# Antibody substitutions against an Lrp/AsnC family regulator

The target is an Lrp/AsnC family transcriptional regulator from Actinomycetota.

Target sequence: MVRAYVLIKVESGRTRDIIELLRELPTVERADSVTGPIDIIALVNADDPRALADLIFRSVQTMQGVKETDTRIVVDG

Starting Fv, with heavy (HC) and light (LC) chains each numbered sequentially: VH: EVQLVESGGGLVKPGGSLKLSCAASGFPVSILFMSWVRQSPEKRLEWVAEVRPDGDRKYYPDTLTGRFTISRDNAKNTLYLEMTSLRSEDTAMYYCASRGISRDYWGQGTLVTVSA VL: DIVMTQSPSSLAVSVGEKVTMSCRSSQSLLRELLGRNLLAWFQQKPGQSPKMLIYWASDRASGVPDRFTGSGSGTDFTLTISSVQAEDLAVYYCKQSFRGPTFGGGTKLEIK

Structure prediction before any mutation:
Amino acid sequence: MVRAYVLIKVESGRTRDIIELLRELPTVERADSVTGPIDIIALVNADDPRALADLIFRSVQTMQGVKETDTRIVVDG
Amino acid sequence: EVQLVESGGGLVKPGGSLKLSCAASGFPVSILFMSWVRQSPEKRLEWVAEVRPDGDRKYYPDTLTGRFTISRDNAKNTLYLEMTSLRSEDTAMYYCASRGISRDYWGQGTLVTVSA
Amino acid sequence: DIVMTQSPSSLAVSVGEKVTMSCRSSQSLLRELLGRNLLAWFQQKPGQSPKMLIYWASDRASGVPDRFTGSGSGTDFTLTISSVQAEDLAVYYCKQSFRGPTFGGGTKLEIK
């Protein structure tokens, strides 16, 4: 299992919709709205690094309303 | 290696109760969606309960709400299904399951027989 | 509940033949904000637990051979096995996860 924090910027007014969609993904452990320049932080678990890349590039970044993602892989948890 | 092992099945009379256990190894039950799925003697599959990691949110099919309760004990790494007011149509093999994005995990199942 | 209808209920083929089976849902499974159809295919070999073959209608699960292909969108979905092998003897189920997961009735594949 690979664990990562995904920092997500979304279009104005989309935060709740994107959080609820993220929480429906089986690999998303939690998703929270946060203060500051980033709108959402998601904690994700993937089977391997390829599965993590697929989640980010094919699912999260393509969600309608997602502007940017920045992924931080957990190296010592 | 990921393993899910169900237990607690058996013969019970109509109106009775039973609590199923699923011992997990190879991953914490707290981080994935965990489900109970049953299979009737006619081989029909039915999802019967799910618990999600975010907020420990629990979901049941509308037709089964109120009789089945899913829970998990993160310290014991174990998932439970408490079944009450059992009927003959609840006779099935009960599977514990979870999934990641590109693969799933299933136990071998535990048989529940509800018969007079 | 979303009703999942599979056809045929059973079929028999020889090794090497192409097999196609159908799954239809009572409403669209397209999750528009995600851009994915929330439809999965499962294989259950005799005496075994189900195993996911396909998720999001067309993506193969880890370790699943290339001969298994999922296709379709909205309400109509197809599982294709391009060249059946003896080990493919199983019941195949579709499952939606759009709203309260439900399974189809299954398609039993037999090898002649």

All structures and changes in binding described here are predicted, not measured.

## Round 1

Problem: What do HC D54Y in CDR-H2 and HC S102T in CDR-H3 do to the starting design?

Solution: Predicted binding is improved, and this variant becomes the parent for the next round. HC D54 forms a salt bridge with target R23, whereas tyrosine hydrogen-bonds to R23 and lies against both it and target R30. HC T102, like the serine, bonds to target D47, here through its backbone, and HC I101 gains a backbone bond to D47 too. Aromatic rings suit arginine's flat charged group, which may help, but neither substitution is tested alone.

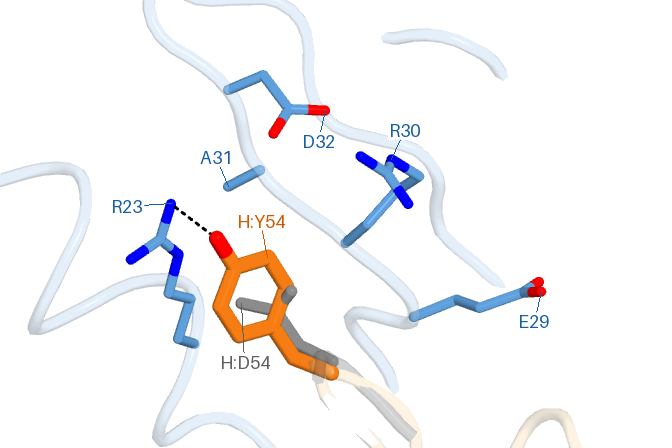
HC D54Y near target R23, E29 and R30, with the old side chain gray, the new one orange and target residues blue. In every panel, a dashed line is a polar contact in that particular model; a bond that most other predictions lack is treated as absent in the text.

## Round 2

Problem: How does CDR-L1 respond to LC L33R with LC R36Y?

Solution: The pair is predicted to be very damaging and is dropped. In the parent, LC L33 rests against target D17 and Q64, and LC R36 hydrogen-bonds to the backbone of target R58. The variant cannot be placed reliably, so disruption of these contacts is only a possible explanation.

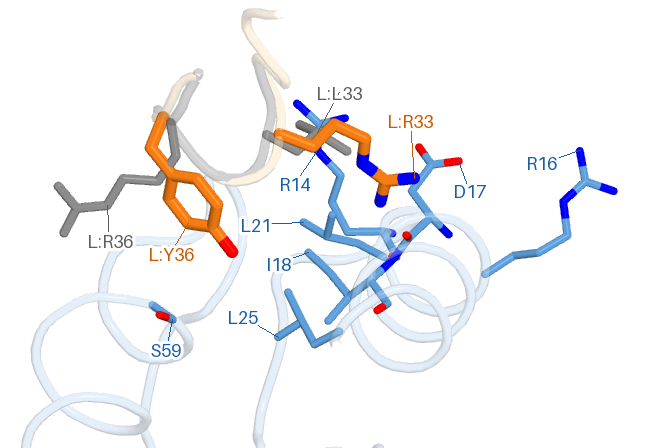
LC L33R and LC R36Y overlaid on the parent's pose, near target D17, L21 and S59.

## Round 3

Problem: What if LC R36Y is paired with LC R31N, also in CDR-L1?

Solution: This variant underperforms badly in silico, so the parent stays. LC R31 touches target L21 and forms a salt bridge with target E24, which a short, neutral asparagine cannot reproduce. The new pose is uncertain, however, and LC R36Y could account for the loss both here and in round 2.

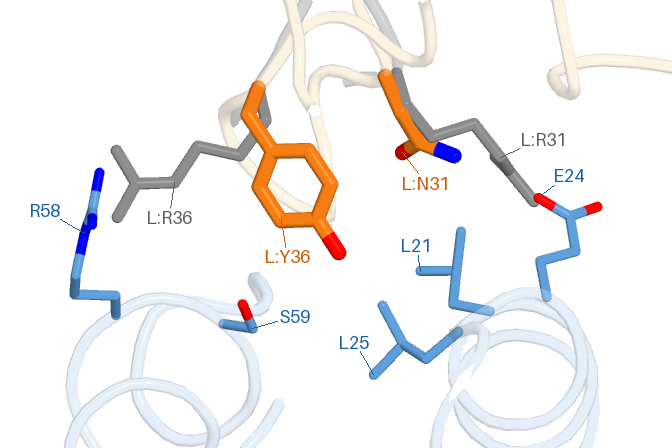
LC R36Y and LC R31N with target L21, E24 and R58.

## Round 4

Problem: What follows from HC P53N in CDR-H2 and HC I101K in CDR-H3?

Solution: Predicted binding is sharply reduced, and neither is kept. HC N53 stays against target E29 and adds a hydrogen bond to the backbone of target V28. HC I101 contacts target T27, A51 and L55 and bonds to D47, but lysine retains only L55. A charge probably fits this largely nonpolar patch poorly, though losing proline's rigidity may also matter.

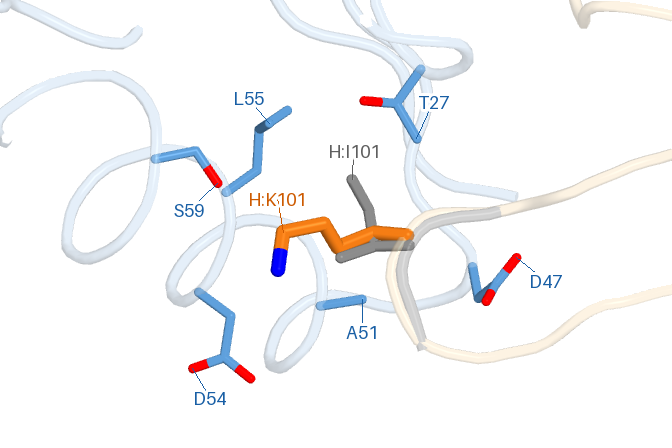
HC I101K among target T27, D47, A51 and L55.

## Round 5

Problem: What is the effect of HC I31S alone, in CDR-H1?

Solution: It is predicted to be advantageous and joins the parent. Isoleucine's packing against target E29 and N45 gives way to a hydrogen bond from the HC S31 backbone to N45. Nearby, HC F33 gains a main-chain bond with target P26. The smaller residue may let the loop settle better against this polar surface.

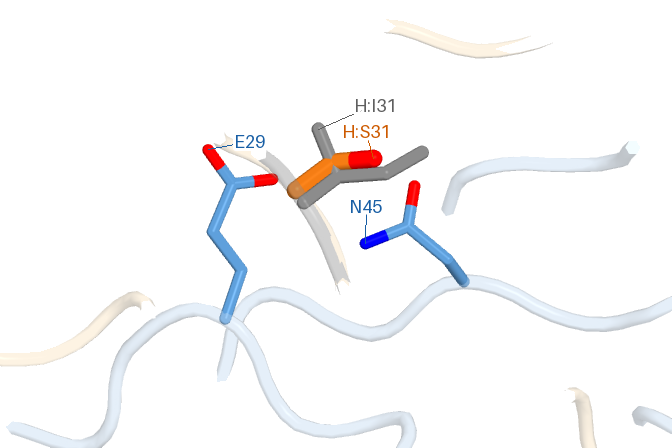
HC I31S beside target E29 and N45.

## Round 6

Problem: How does LC D59G in CDR-L2 fare?

Solution: It underperforms in silico, and the aspartate stays. LC D59 forms a salt bridge with target R58, while glycine makes no lasting contact. A new bridge between HC R103 and target D47 apparently does not make up for this and for lost HC contacts with target P26 and T27.

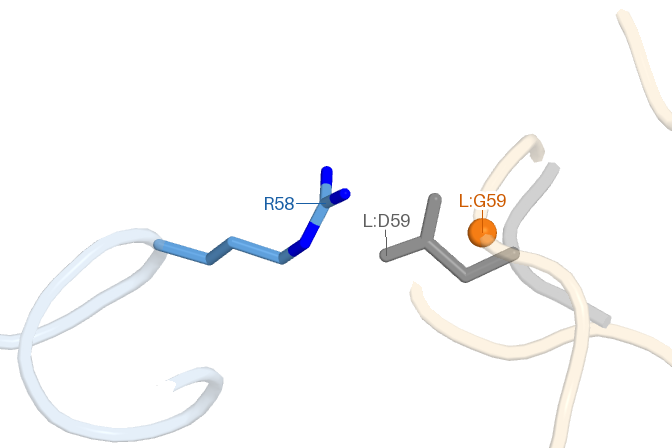
LC D59G beside target R58.

## Round 7

Problem: What happens with HC I101Y in CDR-H3 and LC L34F in CDR-L1?

Solution: The variant outperforms the parent in silico and replaces it. HC Y101 keeps contact with target T27, A51, L55 and D47, and adds hydrogen bonds to target D54 and S59. LC F34 keeps target L21, S59 and M63 and also reaches L25. Both rings plausibly cover nonpolar surface more fully, with the tyrosine hydroxyl serving the polar rim, but their contributions cannot be separated.

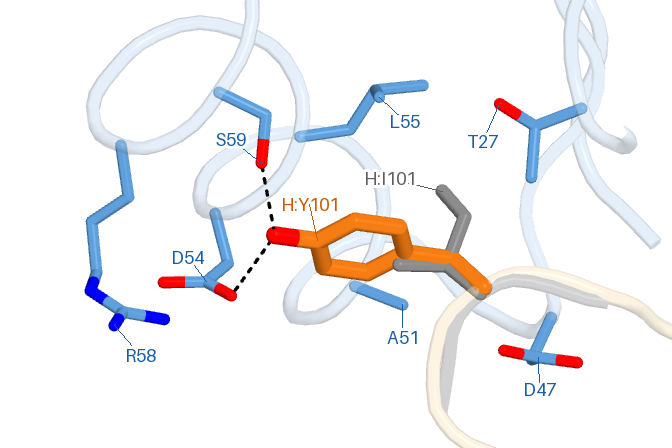
HC I101Y among target T27, A51, D54, L55 and S59.

## Round 8

Problem: What does the charge-preserving LC R36K do in CDR-L1?

Solution: Predicted binding is greatly reduced, so arginine remains. Lysine only grazes target R58 and loses the hydrogen bond to its backbone, while HC Y101 loses its bond to target D47. Arginine's reach and hydrogen-bonding geometry seem to matter more than its charge.

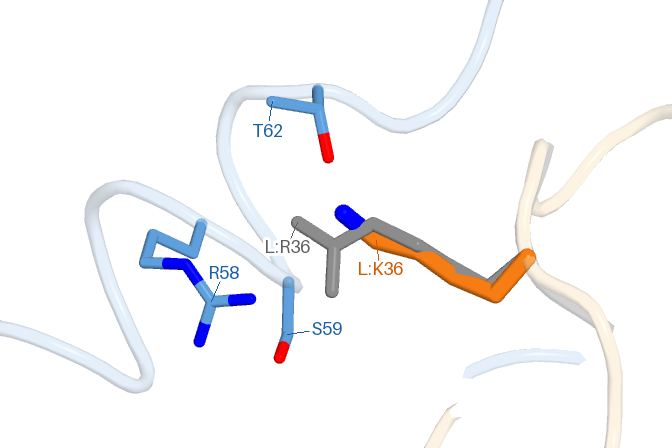
LC R36K near target R58, S59 and T62.

## Round 9

Problem: How do HC Y54Q in CDR-H2 and HC Y105H in CDR-H3 compare with the parent?

Solution: Together they are predicted to be highly damaging and are discarded. HC Q54 still touches target R23 but loses the hydrogen bond to it and the packing against target R30. HC Y105 touches target M1 and bonds to target D47, whereas histidine merely brushes D47. Either tyrosine, or both, may be valuable for combining a broad ring with a hydroxyl.

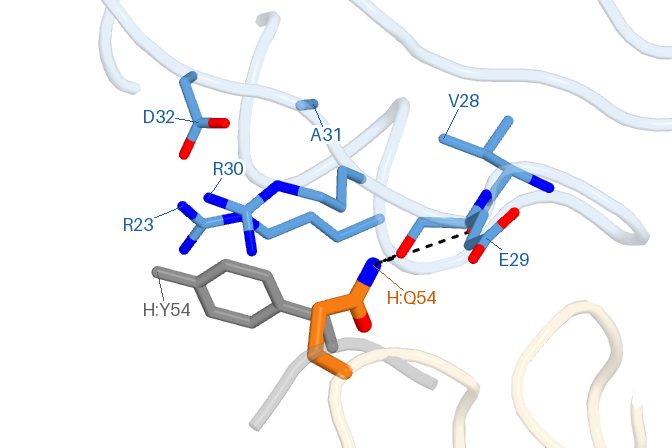
HC Y54Q near target R23, E29 and R30.

## Round 10

Problem: What comes of HC L32K and HC F33W, neighbours in CDR-H1?

Solution: The variant falls far below the parent in silico and is set aside. HC K32 trades packing against target M1 and N45 for a salt bridge with target D47. HC F33 spans target E24, L25 and P26, but tryptophan meets only P26. Hydrogen bonds to target N45 and R23 also disappear, suggesting that the pair displaces the surrounding loops.

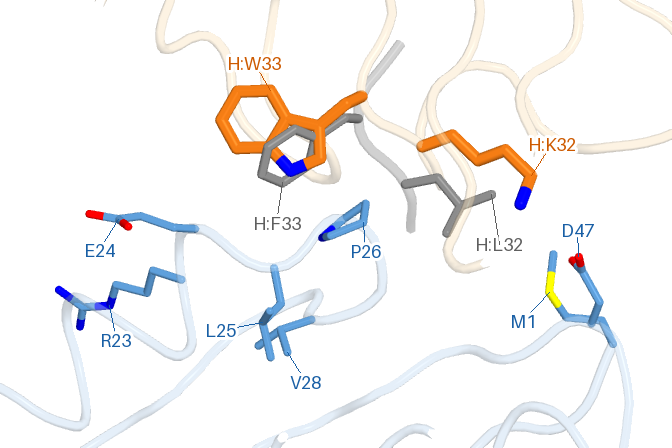
HC F33W and HC L32K with target M1, E24, L25, P26 and D47.

## Round 11

Problem: What is the result of HC R103V in CDR-H3 with LC R36G in CDR-L1?

Solution: Predicted binding is much reduced, and the parent stands. The replaced arginines contact target D47 and the target R58 backbone, respectively. No dependable pose shows what the new residues do, although the result agrees with the sensitivity of LC R36 in round 8.

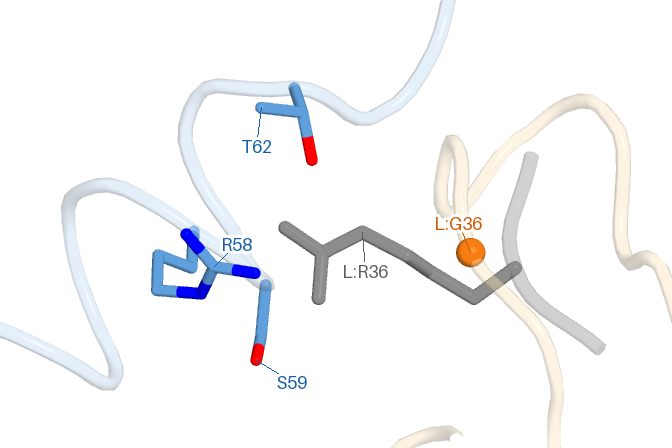
LC R36G near target R58, S59 and T62.

## Round 12

Problem: How does LC L33A in CDR-L1 perform by itself?

Solution: It is predicted to be severely damaging, so leucine is retained. Alanine preserves the main-chain hydrogen bond with target Q64 but loses the packing against target D17 and Q64. Leucine's bulk therefore appears important, even beside polar residues.

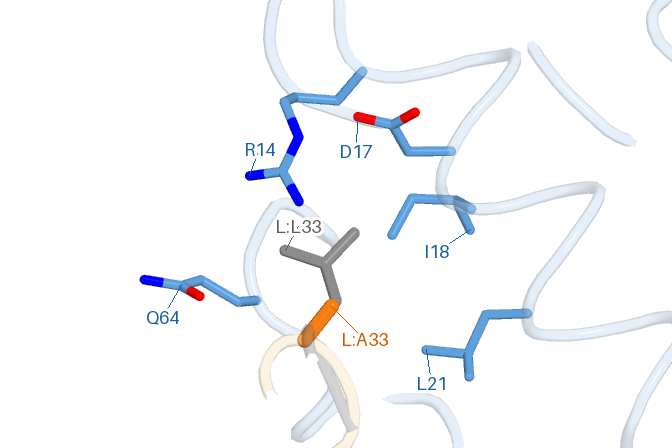
LC L33A among target D17, L21 and Q64.

## Round 13

Problem: What do HC S31T in CDR-H1 and LC R31F in CDR-L1 do together?

Solution: They underperform by a wide margin in silico and are not adopted. Phenylalanine cannot replace the salt bridge from LC R31 to target E24, and threonine adds a branch where HC S31 bonds to target N45. Either could be responsible, and the pose is too uncertain to tell.

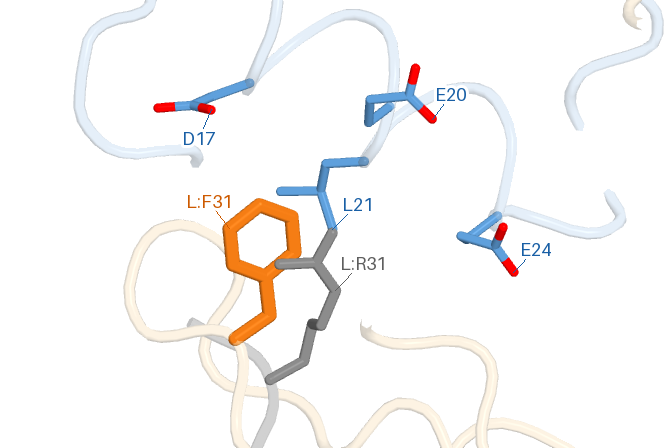
LC R31F near target E20, L21 and E24.

## Round 14

Problem: How does HC L32K in CDR-H1 combine with LC R36K in CDR-L1?

Solution: Predicted binding is strongly reduced, leaving the parent in place. HC K32 has no stable partner, and its neighbours lose contacts with target N45, E24 and L25, as in round 10. LC K36 does bond to the target R58 backbone this time, so that bond alone is not enough. The recurring CDR-H1 losses suggest that lysine is a poor replacement for HC L32.

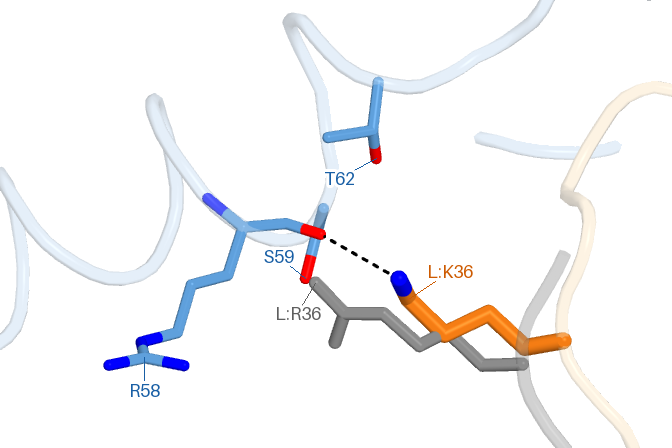
LC R36K beside target R58, S59 and T62.

## Round 15

Problem: What changes with HC F27Y in CDR-H1 and LC E32R in CDR-L1?

Solution: The pair is predicted to be tolerated, with binding about unchanged, and the parent is kept. Both original residues scarcely reach the target. HC Y27 now lies against target M1 and hydrogen-bonds to target N45, while LC R32 forms a salt bridge with target D17 but approaches target R14. Repulsion there might offset the gains, though the contacts do not settle this.

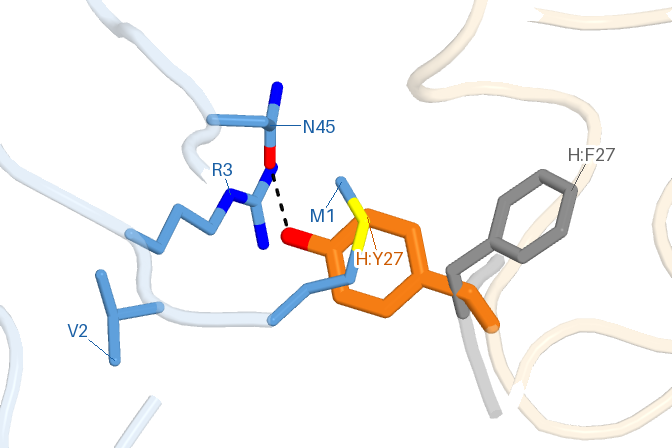
HC F27Y near target M1 and N45.

## Round 16

Problem: What is the effect of HC Y54W in CDR-H2 with LC L33R in CDR-L1?

Solution: The variant underperforms heavily in silico and is dropped. HC W54 covers target R23, E29 and R30 but lacks tyrosine's hydrogen bond to R23. LC R33 leaves target D17 and Q64 for L21 and a salt bridge with E20, giving up the main-chain bond. As in round 12, losing leucine's fit may be costly, but tryptophan could contribute.

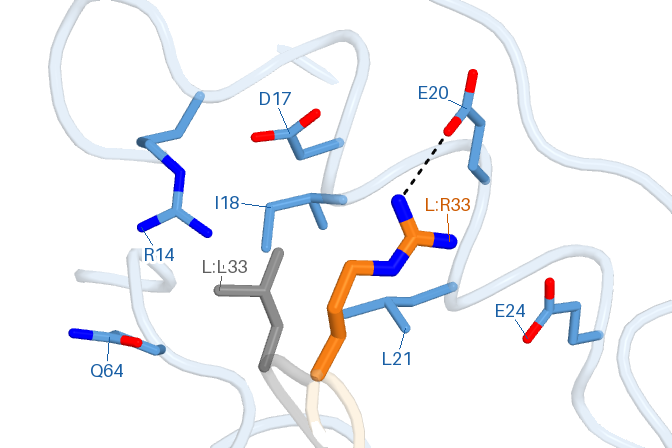
LC L33R among target D17, E20, L21 and Q64.

## The resulting design and what the target favors

The best design carries HC I31S, HC D54Y, HC I101Y, HC S102T and LC L34F, from rounds 1, 5 and 7. Its predicted binding is greatly improved over the start, and its interface is modelled with confidence.

Final sequence: VH: EVQLVESGGGLVKPGGSLKLSCAASGFPVSSLFMSWVRQSPEKRLEWVAEVRPYGDRKYYPDTLTGRFTISRDNAKNTLYLEMTSLRSEDTAMYYCASRGYTRDYWGQGTLVTVSA VL: DIVMTQSPSSLAVSVGEKVTMSCRSSQSLLRELFGRNLLAWFQQKPGQSPKMLIYWASDRASGVPDRFTGSGSGTDFTLTISSVQAEDLAVYYCKQSFRGPTFGGGTKLEIK

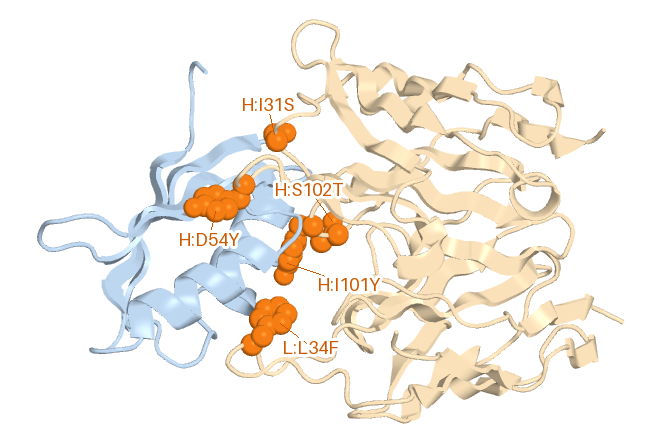
The whole final complex, with the target pale blue, the binder pale orange and side chains that differ from the start as orange spheres.

On the heavy chain, the predictions favor tyrosines that both pack and hydrogen-bond: HC Y54 at target R23 and R30, HC Y101 between target T27 and the helix bearing D54, L55 and S59, and perhaps HC Y105 at target M1 and D47. They also favor a small serine at HC 31, followed by nonpolar HC L32 and HC F33.

On the light chain, they favor hydrophobic bulk, with LC L33 against target D17 and Q64 and LC F34 on target L21, L25 and M63. Around these, LC R31 pairs with target E24, while LC R36 and acidic LC D59 hold the backbone and side chain of target R58.

The evidence is clearest for HC S31, LC L33, LC R36 and LC D59, which are tested singly. The predictions argue against shortening LC L33, removing the charge of LC D59 or replacing LC R36, even with lysine. Less directly, they disfavor lysine at HC 32 or HC 101, and new salt bridges that come at the cost of existing packing.